A lone phenylalanine, set among aliphatic side chains and flanked by charged ones, marked the largely helical site examined on an S100-A12-like protein from Longirostres.

Target sequence: MEVSPTSVKRKTQLEKELECIVNIYHQYAFRHPMDDYLQKNEFKKLLKEQASDFLKHTKPPPMTMEEYLESLFRKADVNRDGRIKFTEFLITLASVAIDVHNTSHKPGHGHGHSHDA

Starting minibinder, 94 residues: SDELAERSRRFLLRSFDDLEEMAEPIARRYPRLRPEANDLARKVRKSRSAARNSSNSAISRRYAAFLVTILEFVIQIVRLRRKAEEIEAEEAAQ

Computed backbone of the complex, before any changes:
């Protein structure tokens, strides 16, 4: 029995996940295919629909969710033109994730083994 | 296929332009961060040139690798901004 050569080319898991993020981004930035911008309402909708648990666990307790989303968009919209680019979207998510990592000193939520999410 | 590669290239070029625009002001505002911010801007420009000069088939094959590079630059921007915040806090506390 001859064994066929196996495929030697593979995308890494990080590459696959980044392609998925870009695909999700474009589902919400559809109105501007040439520029690929997210308007404020599209940014908020994307996060509420695709990152709701992330929002819930990163929002500071005194803020409402709407205030939090507004603050995130304001950080991302450096030019103050009411829309953001993909890089601004990524920077905003990365910044929040790093903040949560750096401030997670709670034993059961920041480093819990049982969740392996 | 050529249209998808052209859109992909434009998306990559815009992303690298944005990252450069984010790094350069940090170098101007914060002398202590200038070497790191200038080095990042230089790397961003090099990657932008690579995307600009790639064939359409190379863009299609390497698109995901370019996205990884963008993520790496994004993380460095975030780190630079945090260092800038630390400098501001130190100077305010004097």
């Amino acid at each position: 029995m001859e064994v066929s050569p196996t495929s030697v080319k593979r995308k890494t898991q990080l590459e696959k996940e980044l392609e998925c993020i870009v695909n999700i981004y474009h589902q919400y930035a559809f109105r501007h295919p040439m520029d690929d911008y997210l308007q404020k309402n599209e940014f908020k909708k994307l996060l509420k629909e695709q990152a709701s648990d992330f929002l819930k666990h990163t929002k500071p307790p005194p803020m409402t969710m709407e205030e939090y989303l507004e603050s995130l968009f304001r950080k991302a919209d450096v030019n103050r033109d009411g829309r953001i680019k993909f890089t601004e979207f990524l920077i905003t998510l990365a910044s929040v994730a790093i903040d949560v990592h750096n401030t997670s000193h709670k034993p059961g939520h920041g480093h819990g083994h049982s969740h392996d999410a | 296929s050529d249209e998808l590669a052209e859109r992909s290239r434009r998306f990559l070029l815009r992303s690298f332009d944005d990252l450069e625009e984010m790094a350069e002001p940090i170098a101007r505002r914060y002398p202590r961060l200038r070497p790191e911010a200038n080095d990042l801007a230089r790397k961003v420009r090099k990657s932008r040139s690579a995307a600009r000069n790639s064939s359409n088939s190379a863009i299609s094959r390497r698109y995901a690798a370019f996205l990884v590079t963008i993520l790496e630059f994004v993380i460095q921007i975030v780190r630079l901004r945090r260092k800038a915040e630390e400098i501001e806090a130190e100077e305010a506390a004097q």

All structures and binding outcomes described here came from computation, and none from experiment.

The starting binder used two helices. On helix 1, F11 lay against the target's phenylalanine, F86, while R14 and D18 formed salt bridges with target D36 and K85. Helix 3 laid A64, L67, V68 and L71 along the target helix bearing L14 to V22, and set V74, I77 and V78 around target I91. Each design made one replacement in the parent, meaning the best design up to that point.

### Design 1: F11I

Judged against the parent, F11I was predicted to diminish binding. The binder's phenylalanine had rested against target V22, H26, D36 and F86, whereas the isoleucine variant could not be placed with confidence. Isoleucine is also hydrophobic, but its smaller, branched side chain probably could not cover the same surface as a flat ring.

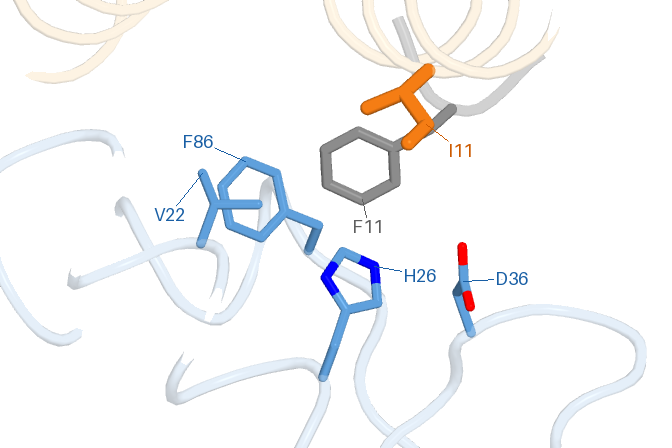
The F11I replacement, with the old side chain in gray, the new one in orange, and target V22, H26, D36 and F86 in blue. These views use one predicted model apiece and draw its polar contacts as dashes; a bond that most other predictions lack is treated as absent in the text.

### Design 2: R79F

The R79F variant was predicted to associate with the target more readily than the parent. On binder helix 3, arginine had made no lasting contact, but phenylalanine packed against target I98. The gain plausibly came from covering this nonpolar side chain and so extending the hydrophobic interface. R79F was carried forward.

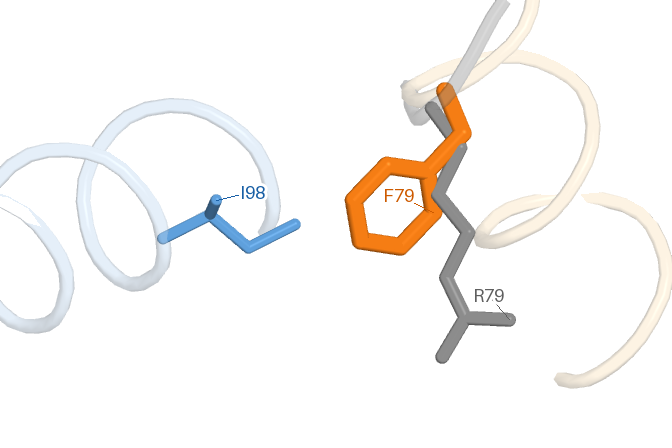
The R79F replacement beside target I98.

### Design 3: F11E

With F11E, predicted binding deteriorated. Glutamate formed a hydrogen bond to target H26, but it gave up the ring's packing and brought a negative charge close to target D36. The new bond apparently could not make up for lost nonpolar contact and likely repulsion, and the parent kept F11.

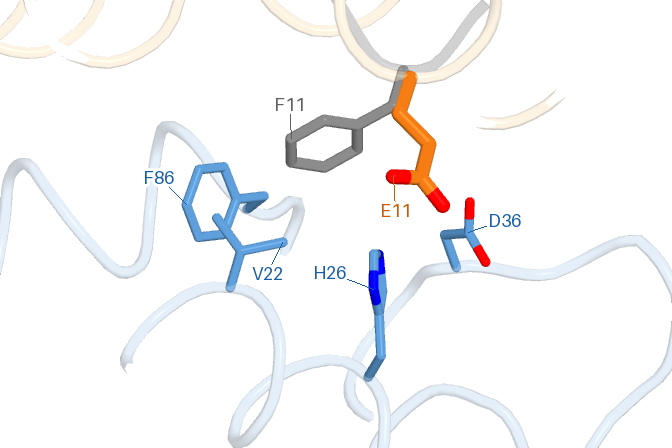
The F11E replacement with target V22, H26, D36 and F86.

### Design 4: F11Y

For the F11Y variant, the modelled interface bound far worse. The contacts with target V22, H26, D36 and F86 gave way to an uncertain arrangement of the two chains. Since tyrosine adds only a hydroxyl to phenylalanine, the result suggested that this patch lacked either the room or a suitable hydrogen-bonding partner for that group.

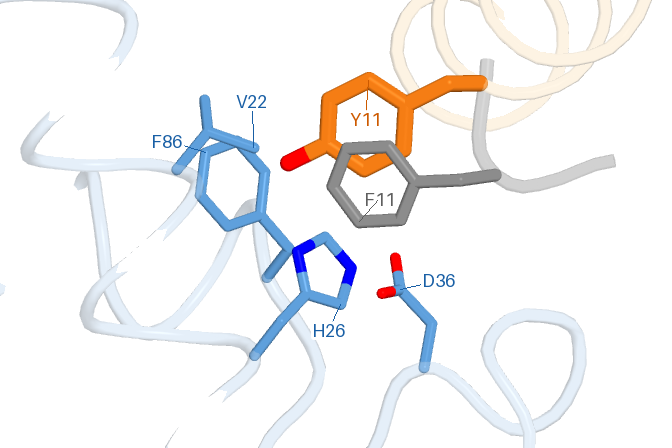
The F11Y replacement among target V22, H26, D36 and F86.

### Design 5: L67I

After L67I, the binder showed a large loss in predicted affinity relative to the parent. The leucine, on helix 3, had nestled against target L18, E19 and V22, and no reliable complex emerged with its isomer. Isoleucine branches closer to the backbone and favors helices somewhat less, so shape probably mattered here beyond hydrophobicity alone.

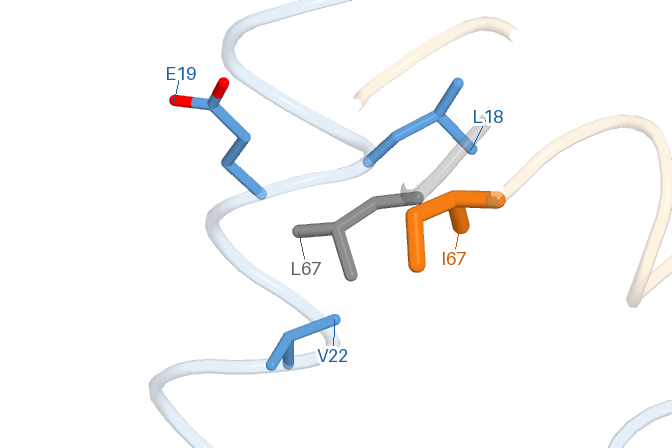
The L67I replacement with target L18, E19 and V22.

### Design 6: R81W

Compared with the parent, R81W conferred greatly diminished binding in the prediction. This helix 3 arginine had only grazed target V78 and I91, yet the tryptophan variant had no dependable placement. Such light contacts did not explain so large a loss, although a bulky, rigid indole may have crowded the edge of the interface.

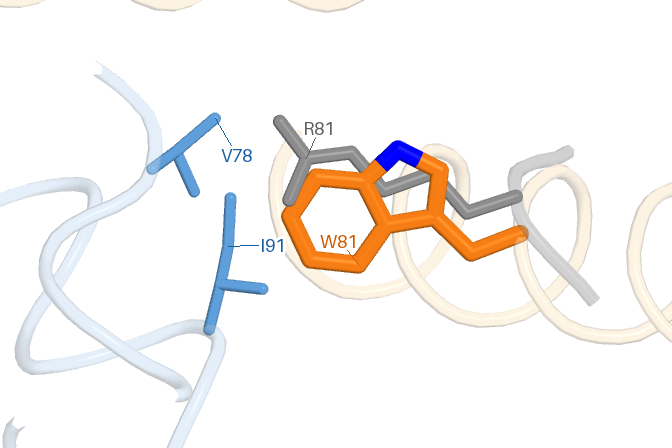
The R81W replacement near target V78 and I91.

### Design 7: E21D

The E21D variant was expected to associate about as readily as the parent. Glutamate on binder helix 1 had brushed target K85, and the shorter aspartate kept the charge without holding any steady contact. That marginal interaction seemed to contribute little, and the replacement was not adopted.

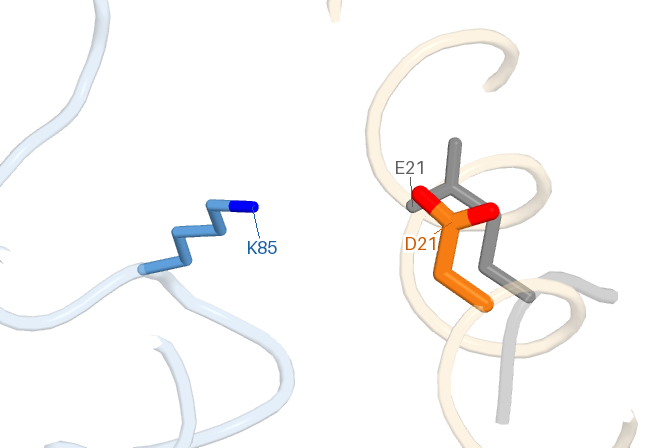
The E21D replacement near target K85.

### Design 8: I70M

With I70M, computed binding held roughly steady. Isoleucine on binder helix 3 had no consistent partner on the target, whereas methionine reached target F86. The added contact brought no clear benefit, perhaps because ordering a flexible side chain offset the extra packing. The parent retained I70.

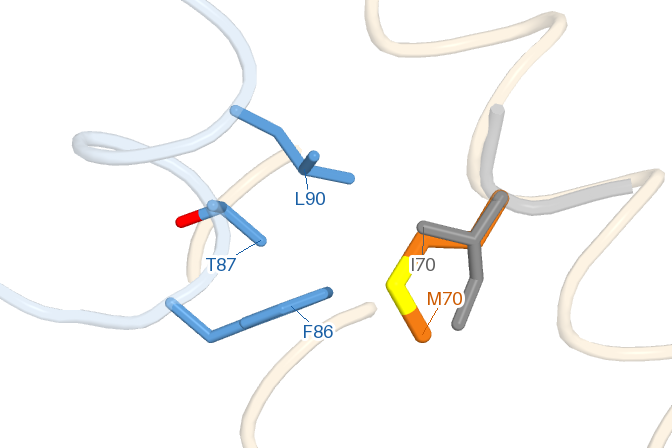
The I70M replacement with target F86, T87 and L90.

### Design 9: A64F

For the A64F variant, the interface was predicted to bind far worse. The binder's alanine had sat against target E15 and E19, and with phenylalanine the binding mode became uncertain. Helix 3 probably approached the target too closely here to admit a ring, and the acidic surroundings offered little to suit one.

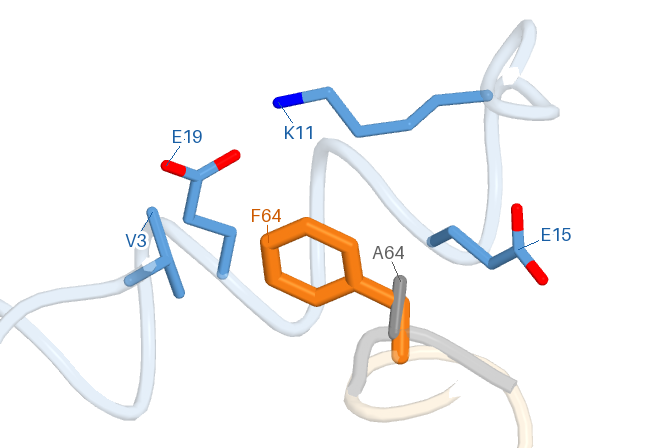
The A64F replacement with target V3, K11, E15 and E19.

### Design 10: F79I

After F79I, the binder lost predicted affinity relative to the parent. Isoleucine did not maintain the contact with target I98, and packing gained elsewhere, by binder A64 on target K11 and binder V68 on target E15, did not compensate. Taken with the original arginine, this suggested that position 79 needed both a nonpolar surface and sufficient reach.

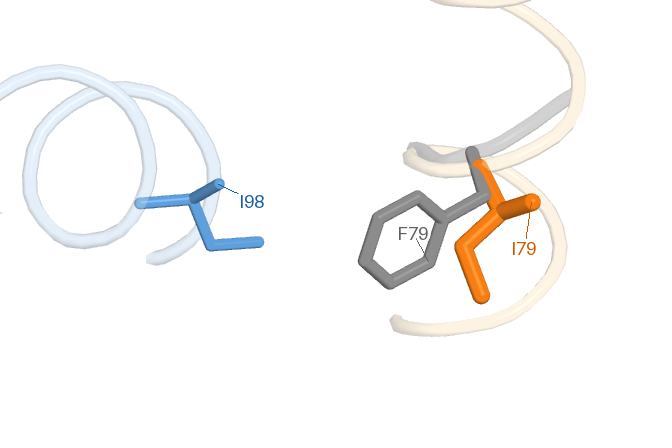
The F79I replacement beside target I98.

### Design 11: L67K

Judged against the parent, L67K sharply diminished modelled binding. Leucine's fit against target L18, E19 and V22 was not replaced by any trustworthy arrangement. Lysine might in principle have paired with E19, but burying its charge beside the two nonpolar residues was probably costly. Like isoleucine, it also lacked leucine's shape.

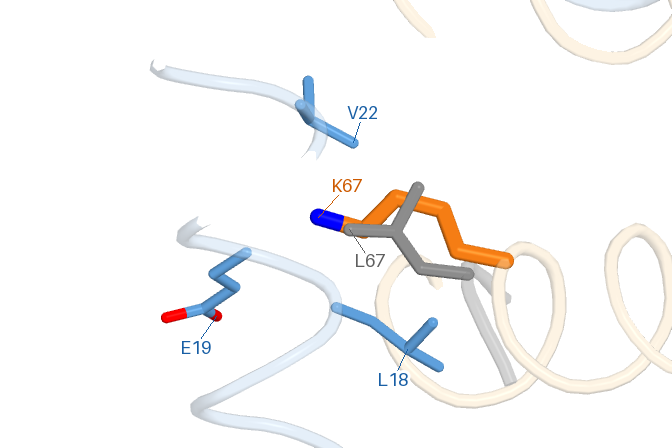
The L67K replacement among target L18, E19 and V22.

### Design 12: R81M

The R81M variant was predicted to associate less readily than the parent. Methionine kept a glancing contact with target I91 but lost arginine's equally faint one with target V78. Because methionine is slender and flexible, bulk alone seemed unlikely to account for the sensitivity of this position.

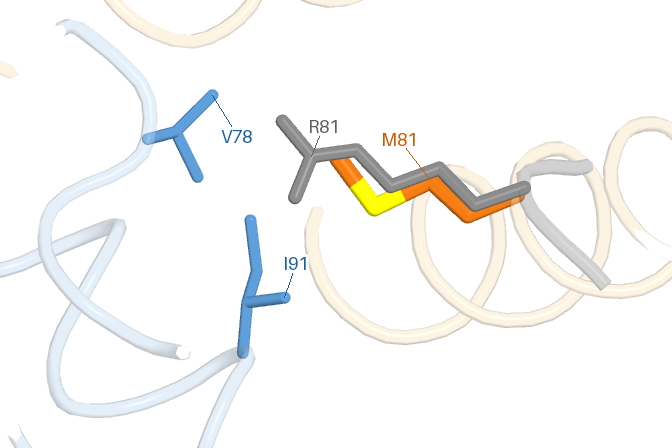
The R81M replacement with target V78 and I91.

### Design 13: R81Q

With R81Q, computed binding deteriorated. Glutamine, like methionine, merely skimmed target I91 and no longer reached target V78, so a neutral polar group was no substitute either. All three replacements had removed a positive charge, which may have supported the binder's own fold or a longer-range attraction, but the contacts left the cause unresolved.

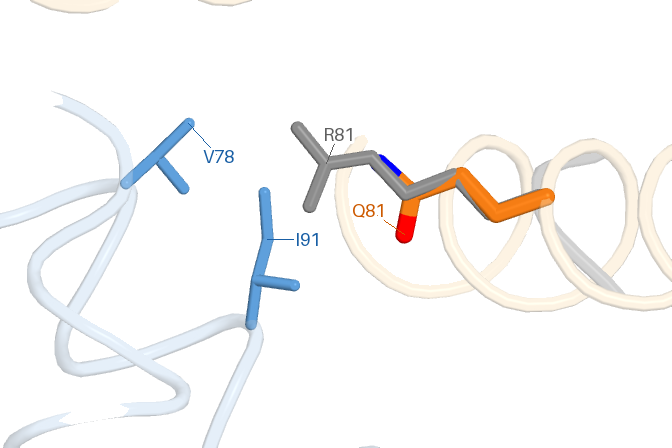
The R81Q replacement near target V78 and I91.

### Design 14: M22K

For the M22K variant, the modelled interface bound better. In the parent, this helix 1 methionine had lain against target I91. Lysine preserved that contact while adding packing and a salt bridge with target E88, probably because a hydrocarbon stem with a charged tip suited the boundary between nonpolar and acidic surface.

Elsewhere, binder V68 picked up contact with target E15, while binder D18 lost its packing on target T87 and came near the like charge of E88. M22K joined R79F in the parent.

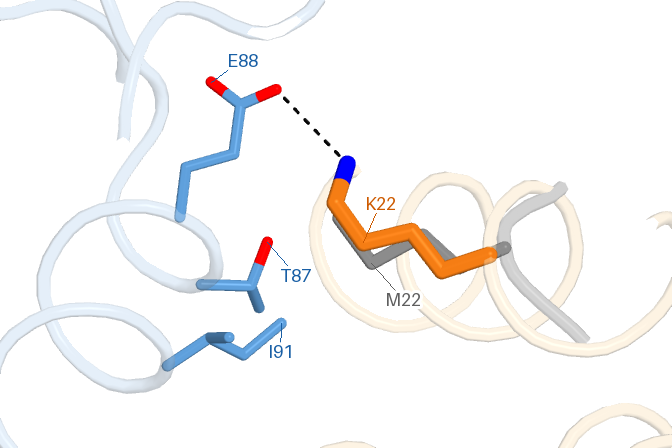
The M22K replacement with target T87, E88 and I91.

### Design 15: K22R

After K22R, the binder showed a loss in expected affinity. Arginine retained the salt bridge to target E88, but it leaned on target V78 and no longer packed against E88 and I91. Positive charge was therefore apparently not enough. Of the three residues examined here, only lysine combined the salt bridge with contact to I91, and it was kept.

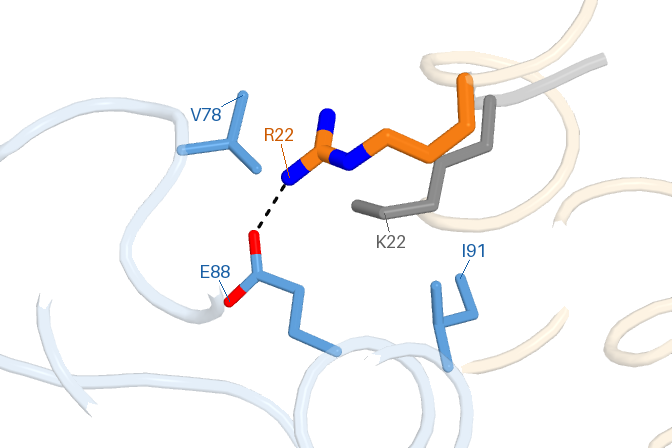
The K22R replacement with target V78, E88 and I91.

### Design 16: A64G

Set against the parent, A64G conferred improved binding in the prediction. The parent's alanine had touched target K11, E15 and E19, whereas glycine made a hydrogen bond to E19 through its backbone. Glycine usually costs a helix some stability, but removing the methyl group may have allowed a closer approach, in keeping with the poor result for phenylalanine. A64G was retained.

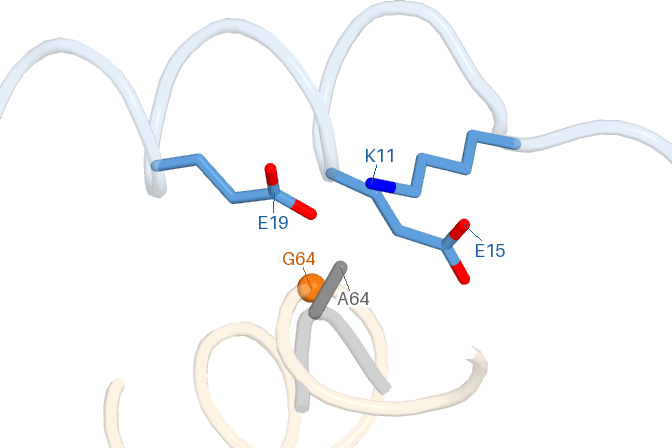
The A64G replacement with target K11, E15 and E19.

### The resulting binder and the preferences of the site

The best design overall combined M22K, A64G and R79F. It was predicted to bind far better than the starting binder, and its interface was modelled with confidence.

Final sequence: SDELAERSRRFLLRSFDDLEEKAEPIARRYPRLRPEANDLARKVRKSRSAARNSSNSAISRRYGAFLVTILEFVIQIVFLRRKAEEIEAEEAAQ

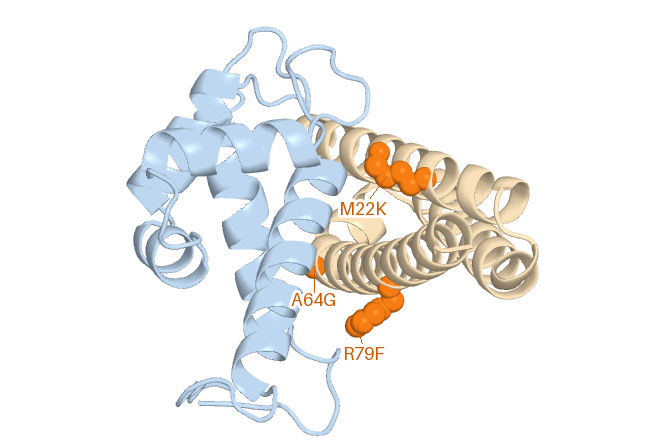
The whole final complex, with the target in pale blue, the binder in pale orange, and the M22K, A64G and R79F replacements as orange spheres.

The predictions favored a closely fitted hydrophobic core. Its clearest requirements on the binder were phenylalanine at position 11, against target V22, H26 and F86, and leucine at 67, against target L18, E19 and V22. Phenylalanine at 79 extended this surface to target I98. Binder V68 and L71 covered target L18, and binder V74, I77 and V78 surrounded target I91, although these positions were never varied.

Around the core, the models favored complementary charges, notably lysine at binder position 22, spanning target I91 and E88. Binder R14 paired with target D36, D18 and E21 with target K85, and R82 with target D99. Of these four, only E21 was tested, and shortening it made little difference. Glycine was preferred at binder position 64, facing target E19, and arginine at 81 despite its scant contact.

The predictions argued against a large ring at 64, an uncharged residue at 81, added polarity at 11 or charge at 67. They also disfavored several seemingly conservative exchanges, namely isoleucine at 11, 67 or 79 and arginine at 22. At those positions, the target appeared to require a particular side-chain shape as well as the appropriate chemical class.